# A nanobody against ribosomal RNA small subunit methyltransferase J

The starting design is a 114-residue nanobody that sits against helices and loops of its target, gammaproteobacterial ribosomal RNA small subunit methyltransferase J. All structures and effects of sequence changes here are computed predictions, not measurements.

Target sequence: MTISLPDTLRLEKIDGCLSLYHVDRPQAFINVNFSSPAMQYRRQQAVRQQAVVKAAGKLFLLDNEPPRLIDGTAGLGVDAFLLASAGWHVLMIEQSPVMHALLADGLKRAQQESQTSGDALFTATISRLSLSPCGDSRAALASVDPVSVIYLDPMFPARKKTAQVKKERWLLQQLHDEDAEGVGLLAVAKQRAKKVVVKRPVSAEPLDSVQPSSMLRGKTSRFDIYVGNLTAI

Starting design: QVQLQESGGGLVQAGGSLRLSCAASGSIYSFDSMGWYRQAPGKQREFVAISYGGNTNYAGSVKGRFTISRDNAKNTVYLQMNSLEPEDTAVYYCNVVQGVDQYWGQGTQVTVSA

Backbone model:
């Protein structure tokens, strides 16, 4: 698949990992590596204490097992990985072709690596992750079967809390086309899940000016929690 | 609480076969994975086989000789061990994963005599 990039960016393998970098800052590359020491540390530390995991809440079923969650704005997959580590079967949706390619590569490598580690918890975590075809997030959400939880972080990638360091934020800003926004995601998500969790900057207005039922407030961000409007199928 | 009941270990001559079973109970959700690990005297526990999702994987040393299978209706995982070698002598442990939790059986001894 050919992916269109600005002339200043490169998308290529570095040490076997599909990576994105700016030609002026080649050392500041990013990739998705679910086996990295940082990701393993996050999975091995009390995962239930992670803010996004607390916001999603205890595992529950909609109809049948497994307990399913959709990450409608997966980005680099950090939050989806934490949610999967907590036991959710997570479908990742990502509309950016570049980010989607990074995710797909990272997930494929993690699937291969899970067999050599002998780590059953890692293997289980990776087995709970899946990635939808690249496409518009609203359209993808409108087409899914209902799930227990939908998680949204509707800010453009450069502002996501899961972006590491200034360098990641700067790189993601180079990808942003200013049309990437979360308008309308909440309404669609509420039709497809019993619970919708939306990550916001602490001072931001609620998504689409819809007041949440409750919230989980952190230092720099909060999670707005909505009750979904599922109808019987 | 999740409980694991292992069976099927024992003494067998080289070239023989054994079938291990591990029945898991005490959970309202299906297990994400069920598998087998082993620990020989003086060695660290090592991976043998795992069943997760619709997939299976084996350690290189047992591939082609051992077969893992599941009966989801009984929440039971099996390890069919063929062409056993003295180097397969170990305590075999059942492992299951659900959510953040990993559970281990007490182990069953497999001894392969020359």
């Amino acid at each position: 698949m050919t992916i269109s990039l600005p002339d200043t960016l490169r998308l290529e393998k570095i040490d076997g990992c599909l990576s994105l970098y700016h030609v002026d800052r080649p050392q500041a590359f990013i990739n998705v590596n679910f086996s990295s020491p940082a990701m393993q540390y996050r999975r091995q530390q009390a995962v239930r204490q992670q803010a996004v995991v607390k916001a999603a809440g205890k595992l529950f079923l909609l109809d049948n097992e497994p307990p399913r969650l959709i990450d409608g704005t997966a980005g680099l997959g950090v939050d989806a990985f934490l949610l999967a580590s907590a036991g959710w079967h997570v479908l990742m949706i990502e509309q950016s072709p570049v980010m989607h390619a990074l995710l797909a590569d990272g997930l494929k490598r993690a699937q291969q690596e899970s067999q050599t580690s002998g780590d059953a918890l890692f293997t289980a975590t990776i087995s709970r992750l899946s990635l939808s075809p690249c496409g518009d997030s609203r359209a993808a959400l409108a087409s899914v079967d209902p799930v227990s939880v939908i998680y949204l972080d509707p800010m453009f990638p450069a502002r996501k809390k899961t972006a590491q360091v200034k360098k990641e934020r700067w790189l993601l800003q180079q990808l942003h086309d200013e049309d990437a926004e979360g308008v309308g995601l909440l309404a669609v998500a509420k039709q497809r899940a019993k619970k919708v969790v939306v990550k916001r900057p602490v001072s931001a207005e609620p998504l689409d000016s819809v007041q949440p039922s409750s919230m989980l407030r952190g230092k720099t961000s909060r999670f707005d929690i909505y009750v979904g409007n599922l109808t019987a199928i | 609480q999740v409980q694991l009941q292992e069976s099927g270990g024992g003494l067998v001559q080289a070239g023989g076969s054994l079938r291990l079973s591990c029945a898991a109970s005490g959970s309202i959700y299906s297990f994400d994975s069920m598998g087998w690990y082993r620990q020989a005297p003086g060695k660290q526990r090592e991976f043998v086989a795992i069943s997760y999702g619709g997939n299976t994987n084996y350690a290189g040393s047992v591939k082609g000789r051992f077969t893992i299978s599941r009966d989801n209706a009984k929440n039971t995982v099996y390890l069919q061990m063929n062409s056993l070698e003295p180097e397969d002598t170990a305590v075999y442990y059942c492992n299951v994963v659900q959510g953040v939790d990993q559970y281990w059986g007490q182990g069953t001894q497999v001894t392969v005599s020359a």

Residues are numbered sequentially along each chain, without an antibody scheme. In the binder's CDR1, Tyr29 and Ser30 hydrogen-bond to target Leu59 and Glu65, and Asp32 forms a salt bridge with target Arg128. In CDR2, Tyr52 rests on target Thr123 and Ser127. In CDR3, Val97 covers target Ala120 and Leu121, Val100 meets target Val47, Arg48 and Ala86, and Asp101 pairs with that same arginine. Framework residues Tyr37 and Phe47 contact target Gly118.

Each variant changes the binder and is compared with the reference, the best design so far.

## 1. Asp32Gly and Gly53Ser

Together, Asp32Gly in CDR1 and Gly53Ser in CDR2 are predicted to be advantageous. The salt bridge to target Arg128 disappears, while the new serine grazes target Pro66 and His89. The binder shifts, bringing its Phe31 onto target Leu61, Glu65 and Pro66 but giving up hydrogen bonds from its Tyr29, Ser30 and Tyr37. Neither change can be credited alone, and both enter the reference.

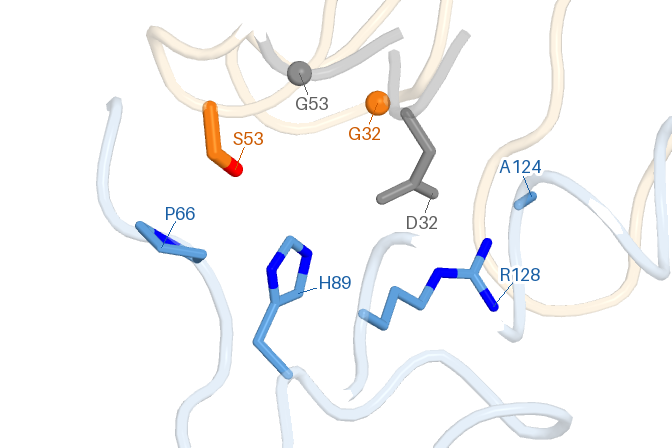
Asp32Gly and Gly53Ser near target Pro66, His89 and Arg128, with old side chains gray, new ones orange and target residues blue. These views use one predicted model apiece and draw its polar contacts as dashes; the description keeps to bonds found in a majority of the models.

## 2. Ile28Lys

Ile28Lys, in CDR1, is predicted to be severely damaging. The isoleucine has no stable target contact and the variant cannot be placed reliably, so contacts do not explain the result. Ile28 stays.

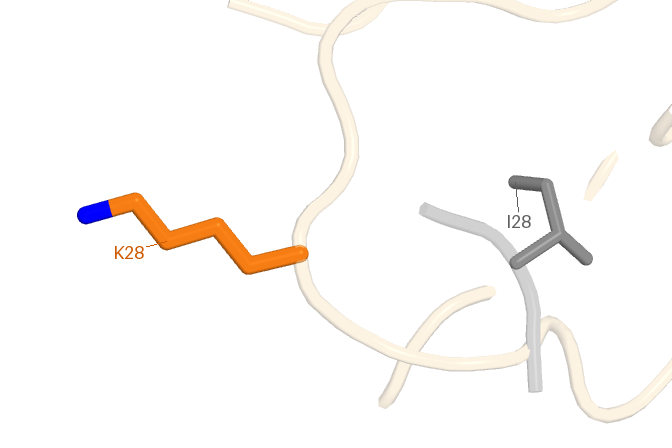
Ile28Lys, with the variant overlaid on the reference pose and no target residue close enough to draw.

## 3. Gly99Tyr

The prediction for Gly99Tyr, in CDR3, is damaging. Tyrosine keeps the backbone hydrogen bond to target Arg128 and adds packing against target Leu59. However, binder Phe31, Phe47 and Val100 lose their respective contacts with target Leu61, Thr123 and Val47. Making room for the ring may disturb the wider fit, and the reference keeps glycine.

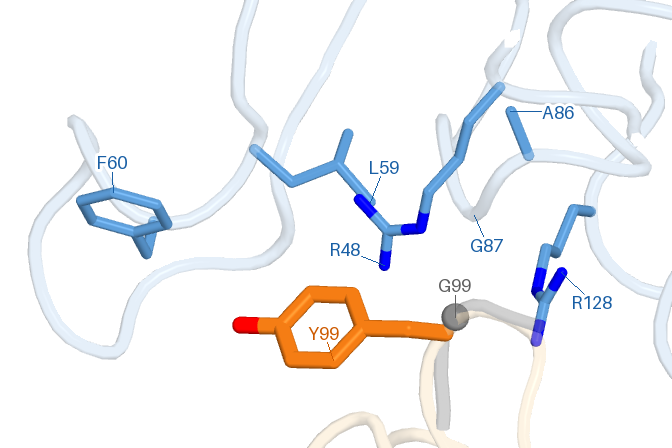
Gly99Tyr among target Arg48, Leu59, Phe60 and Arg128.

## 4. Ile50Leu

In CDR2, Ile50Leu is predicted to be damaging and is dropped. Isoleucine lightly touches target Thr123 and Ser127, whereas leucine brushes only Thr123. The two side chains are the same size, so branching close to the backbone may suit this helix face better.

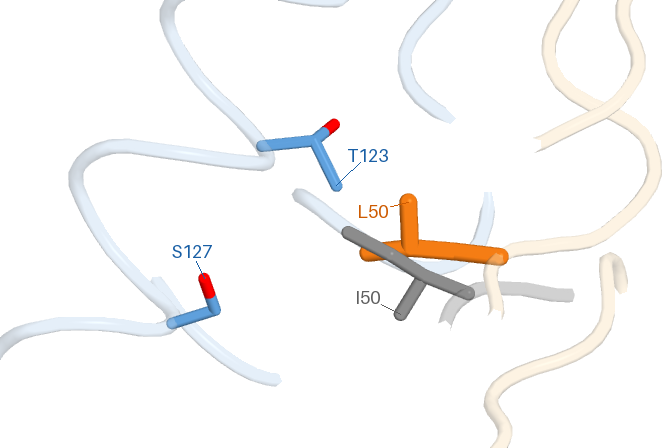
Ile50Leu beside target Thr123 and Ser127.

## 5. Ser53Gln

Lengthening a CDR2 side chain with Ser53Gln is predicted to be damaging. Where serine only skims the surface, glutamine packs against target Pro66 and hydrogen-bonds to target His89. Binder Ser30 also gains a hydrogen bond to the backbone of target Asp63. Yet binder Phe47 loses target Thr123, and binder Val100 loses target Val47. These losses may outweigh the gains, and serine stays.

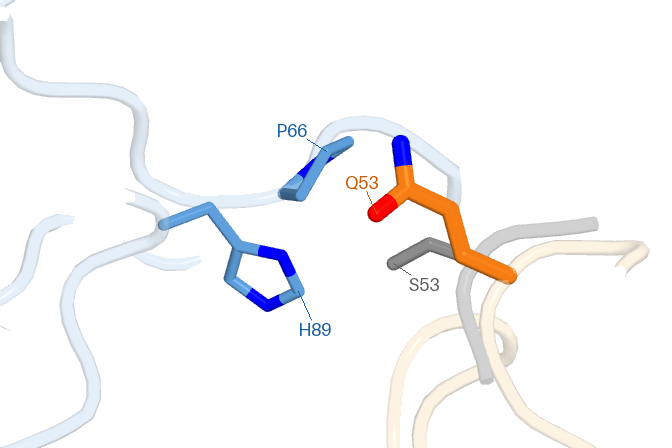
Ser53Gln next to target Pro66 and His89.

## 6. Ser53Phe

Ser53Phe puts an aromatic ring at the same position, with a damaging predicted effect. The ring lies against target Glu65 and Pro66, replacing serine's faint contacts with target Pro66 and His89. As with glutamine, more local contact does not help, suggesting that bulk fits poorly here. The reference is unchanged.

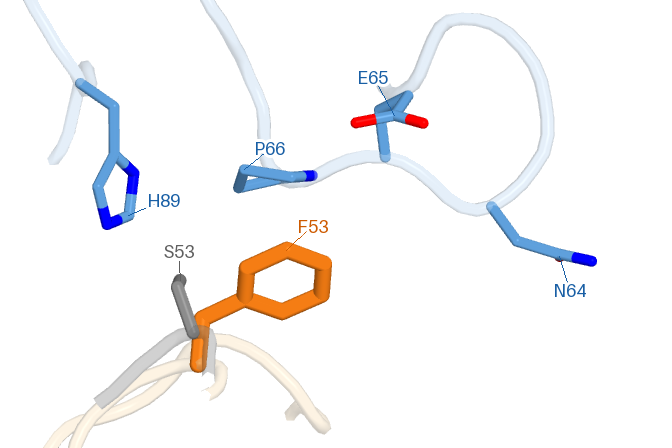
Ser53Phe with target Asn64, Glu65, Pro66 and His89.

## 7. Tyr52Lys

The CDR2 change Tyr52Lys is predicted to be strongly damaging and is discarded. In the reference, tyrosine spans target His89, on a strand, and Ser127, on a helix. With lysine, no dependable binding arrangement emerges. A flexible, charged chain probably cannot replace the ring's broad packing surface.

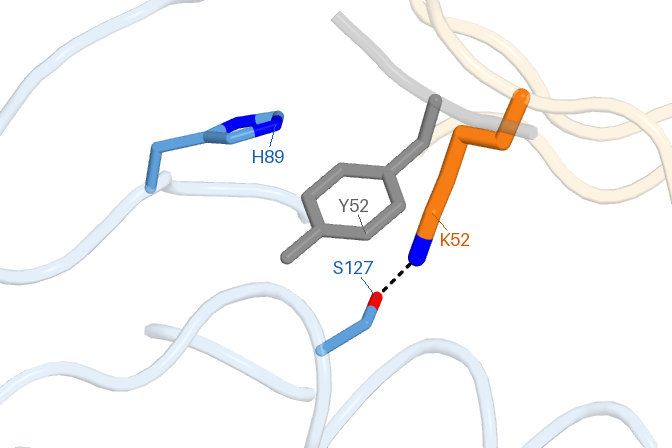
Tyr52Lys near target His89 and Ser127.

## 8. Gly99Asp

Gly99Asp adds an acid to CDR3 and is predicted to be damaging. Aspartate contacts target Leu59 but loses the backbone hydrogen bond to target Arg128, with no salt bridge in return. Since tyrosine keeps that bond and also fares worse, glycine's small size or backbone freedom may be what matters. Gly99 remains.

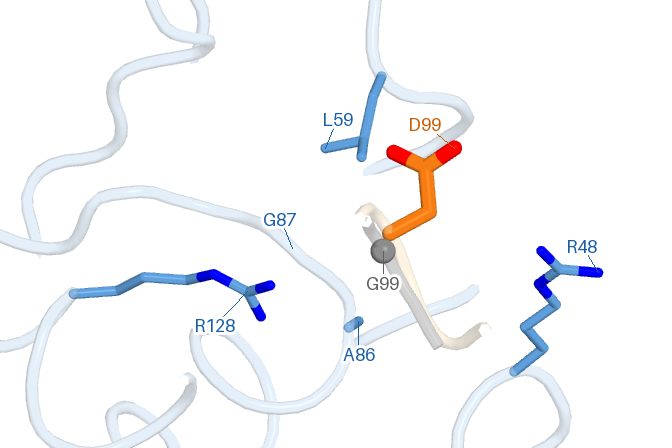
Gly99Asp among target Arg48, Leu59, Ala86 and Arg128.

## 9. Val97Thr

For Val97Thr, in CDR3, the predicted effect is severely damaging. Valine sits on a nonpolar helical patch formed by target Ala120, Leu121 and Ala124, while the variant's placement is uncertain. Threonine has a similar shape but swaps a methyl for a hydroxyl, which is probably costly to bury there. Valine is retained.

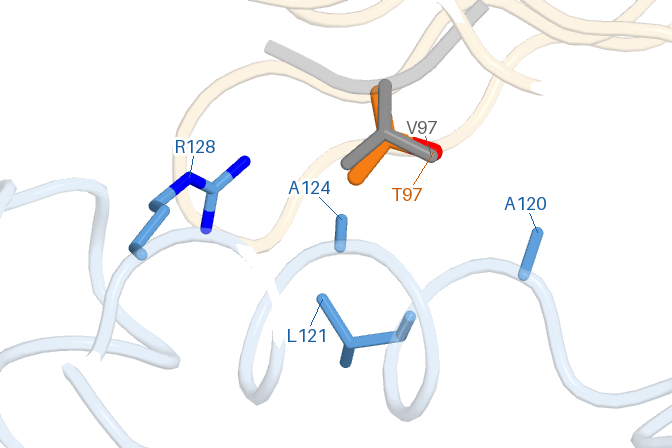
Val97Thr with target Ala120, Leu121, Ala124 and Arg128.

## 10. Ser53Lys

Back in CDR2, Ser53Lys is predicted to be strongly damaging and is set aside. Lysine leans on target Pro66 but lacks serine's light contact with target His89. Bulk again seems unwelcome, and positive charge near target Arg68 might add to the cost.

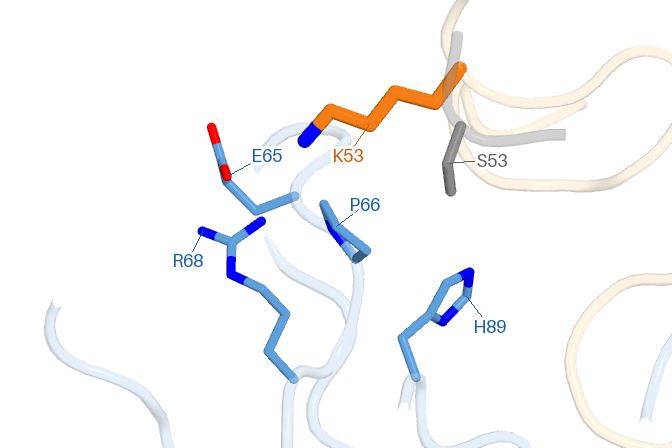
Ser53Lys beside target Glu65, Pro66, Arg68 and His89.

## 11. Asn95Gln

Asn95Gln, at the base of CDR3, is predicted to be highly damaging. Asparagine only just reaches target Ala120, and the glutamine variant has no trustworthy pose. So slight a contact does not explain so large an effect. Asn95 stays.

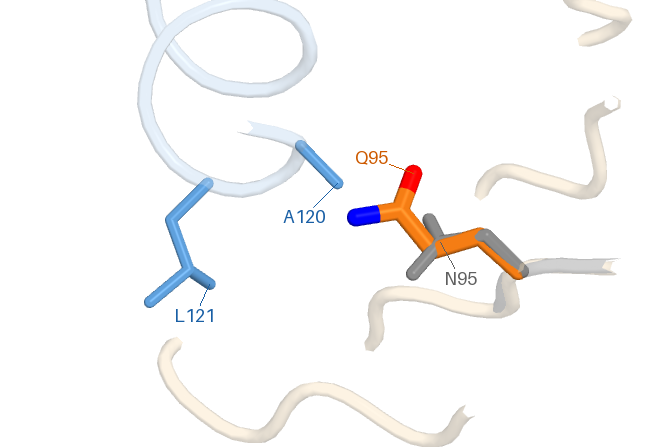
Asn95Gln overlaid on the reference pose, near target Ala120 and Leu121.

## 12. Val100Pro

Val100Pro, in CDR3, is predicted to be advantageous. Proline keeps valine's packing against target Val47 and Arg48 and also reaches target Ala86, a contact present in the starting design. Its ring may fit these helical residues more closely or steady the loop by restricting the backbone. This variant becomes the reference.

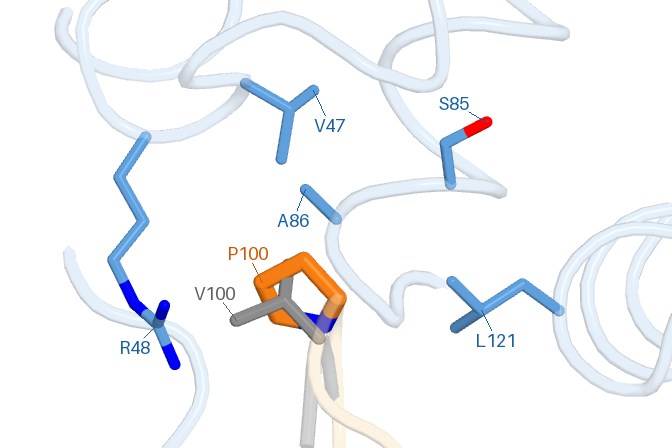
Val100Pro among target Val47, Arg48, Ser85, Ala86 and Leu121.

## 13. Phe31Tyr and Ser53Gly

The pairing of Phe31Tyr in CDR1 with Ser53Gly in CDR2 is predicted to be tolerated, with essentially no net effect. Either ring rests on target Glu65, Pro66 and Pro67. Glycine gives up serine's faint contacts with target Pro66 and His89, while binder Ser30 gains a hydrogen bond to target Glu65. The changes could each be neutral or could offset one another. Neither is carried forward.

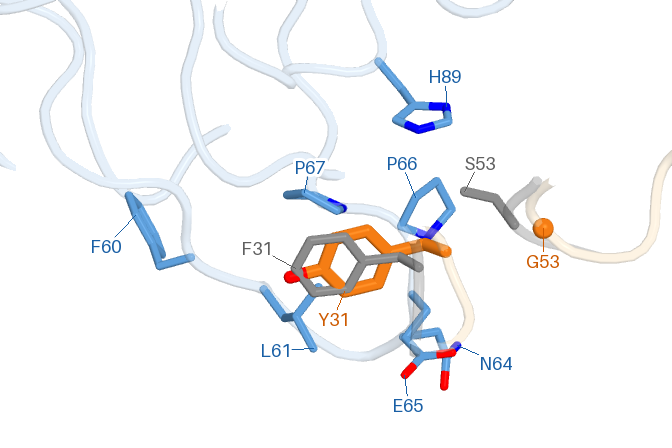
Phe31Tyr and Ser53Gly near target Glu65, Pro66, Pro67 and His89.

## 14. Gly32Asp

Gly32Asp returns CDR1 to its starting sequence and is predicted to be advantageous. Glycine makes no lasting contact, whereas aspartate packs against target Arg128 and restores the salt bridge, a plausible source of the gain. The pose also shifts, and binder Tyr29 and Ser30 engage target Glu65. Meanwhile binder Phe31 leaves target Pro66 and Pro67, and binder Tyr37 leaves target Ala120. The change is kept.

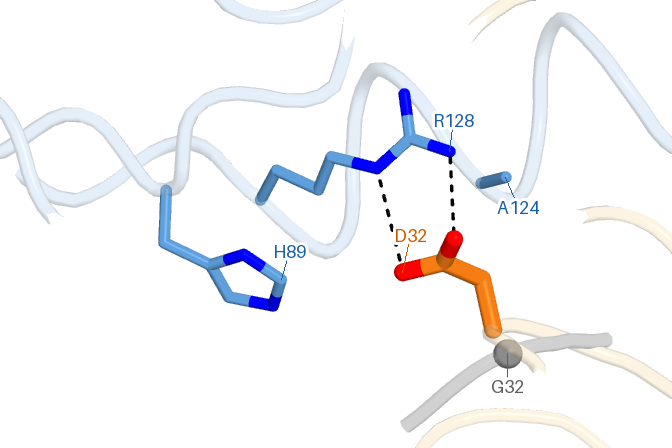
Gly32Asp with the previous binder overlaid on the new pose, near target His89, Ala124 and Arg128.

## What this target wants from a binder

The best design is variant 14, which differs from the start by Gly53Ser and Val100Pro. It is predicted to be far better than the starting design, with a confidently modelled interface.

Final design: QVQLQESGGGLVQAGGSLRLSCAASGSIYSFDSMGWYRQAPGKQREFVAISYSGNTNYAGSVKGRFTISRDNAKNTVYLQMNSLEPEDTAVYYCNVVQGPDQYWGQGTQVTVSA

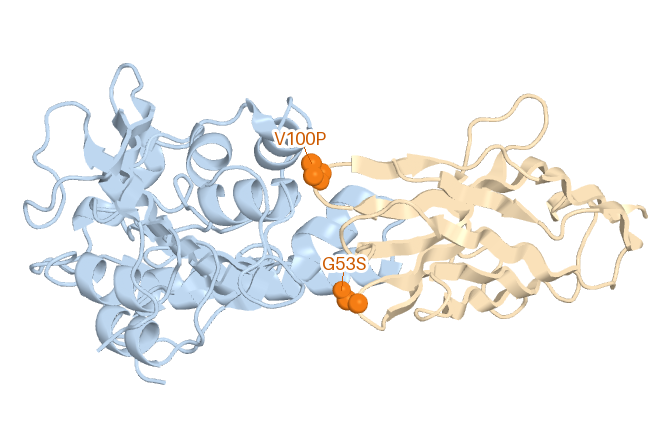
The final complex, with the target pale blue, the binder pale orange and the side chains changed by Gly53Ser and Val100Pro as orange spheres.

The predictions favor compact nonpolar side chains in CDR3: Val97 against target Ala120 and Leu121, and Pro100 against target Val47, Arg48 and Ala86. Between them they favor binder Gly99, whose backbone hydrogen-bonds to target Arg128. In the final design, an acid at binder position 32 suits that same arginine. Binder Asp101 pairs with target Arg48, and binder Tyr29 and Ser30 hold the target loop around Glu65, although no variant tests these three positions.

In CDR2, the predictions favor Ile50 and aromatic Tyr52 along the target helix bearing Thr123, with a small residue at binder position 53. Serine there ends up hydrogen-bonded to target Ser127, though its advantage over glycine is never tested alone.

They disfavor bulk at binder position 53, tyrosine or aspartate at 99, a polar group at 97, and lysine at 28, 52 or 53. Even the conservative changes Ile50Leu and Asn95Gln are predicted to be damaging, so a position with little target contact is not necessarily free to vary.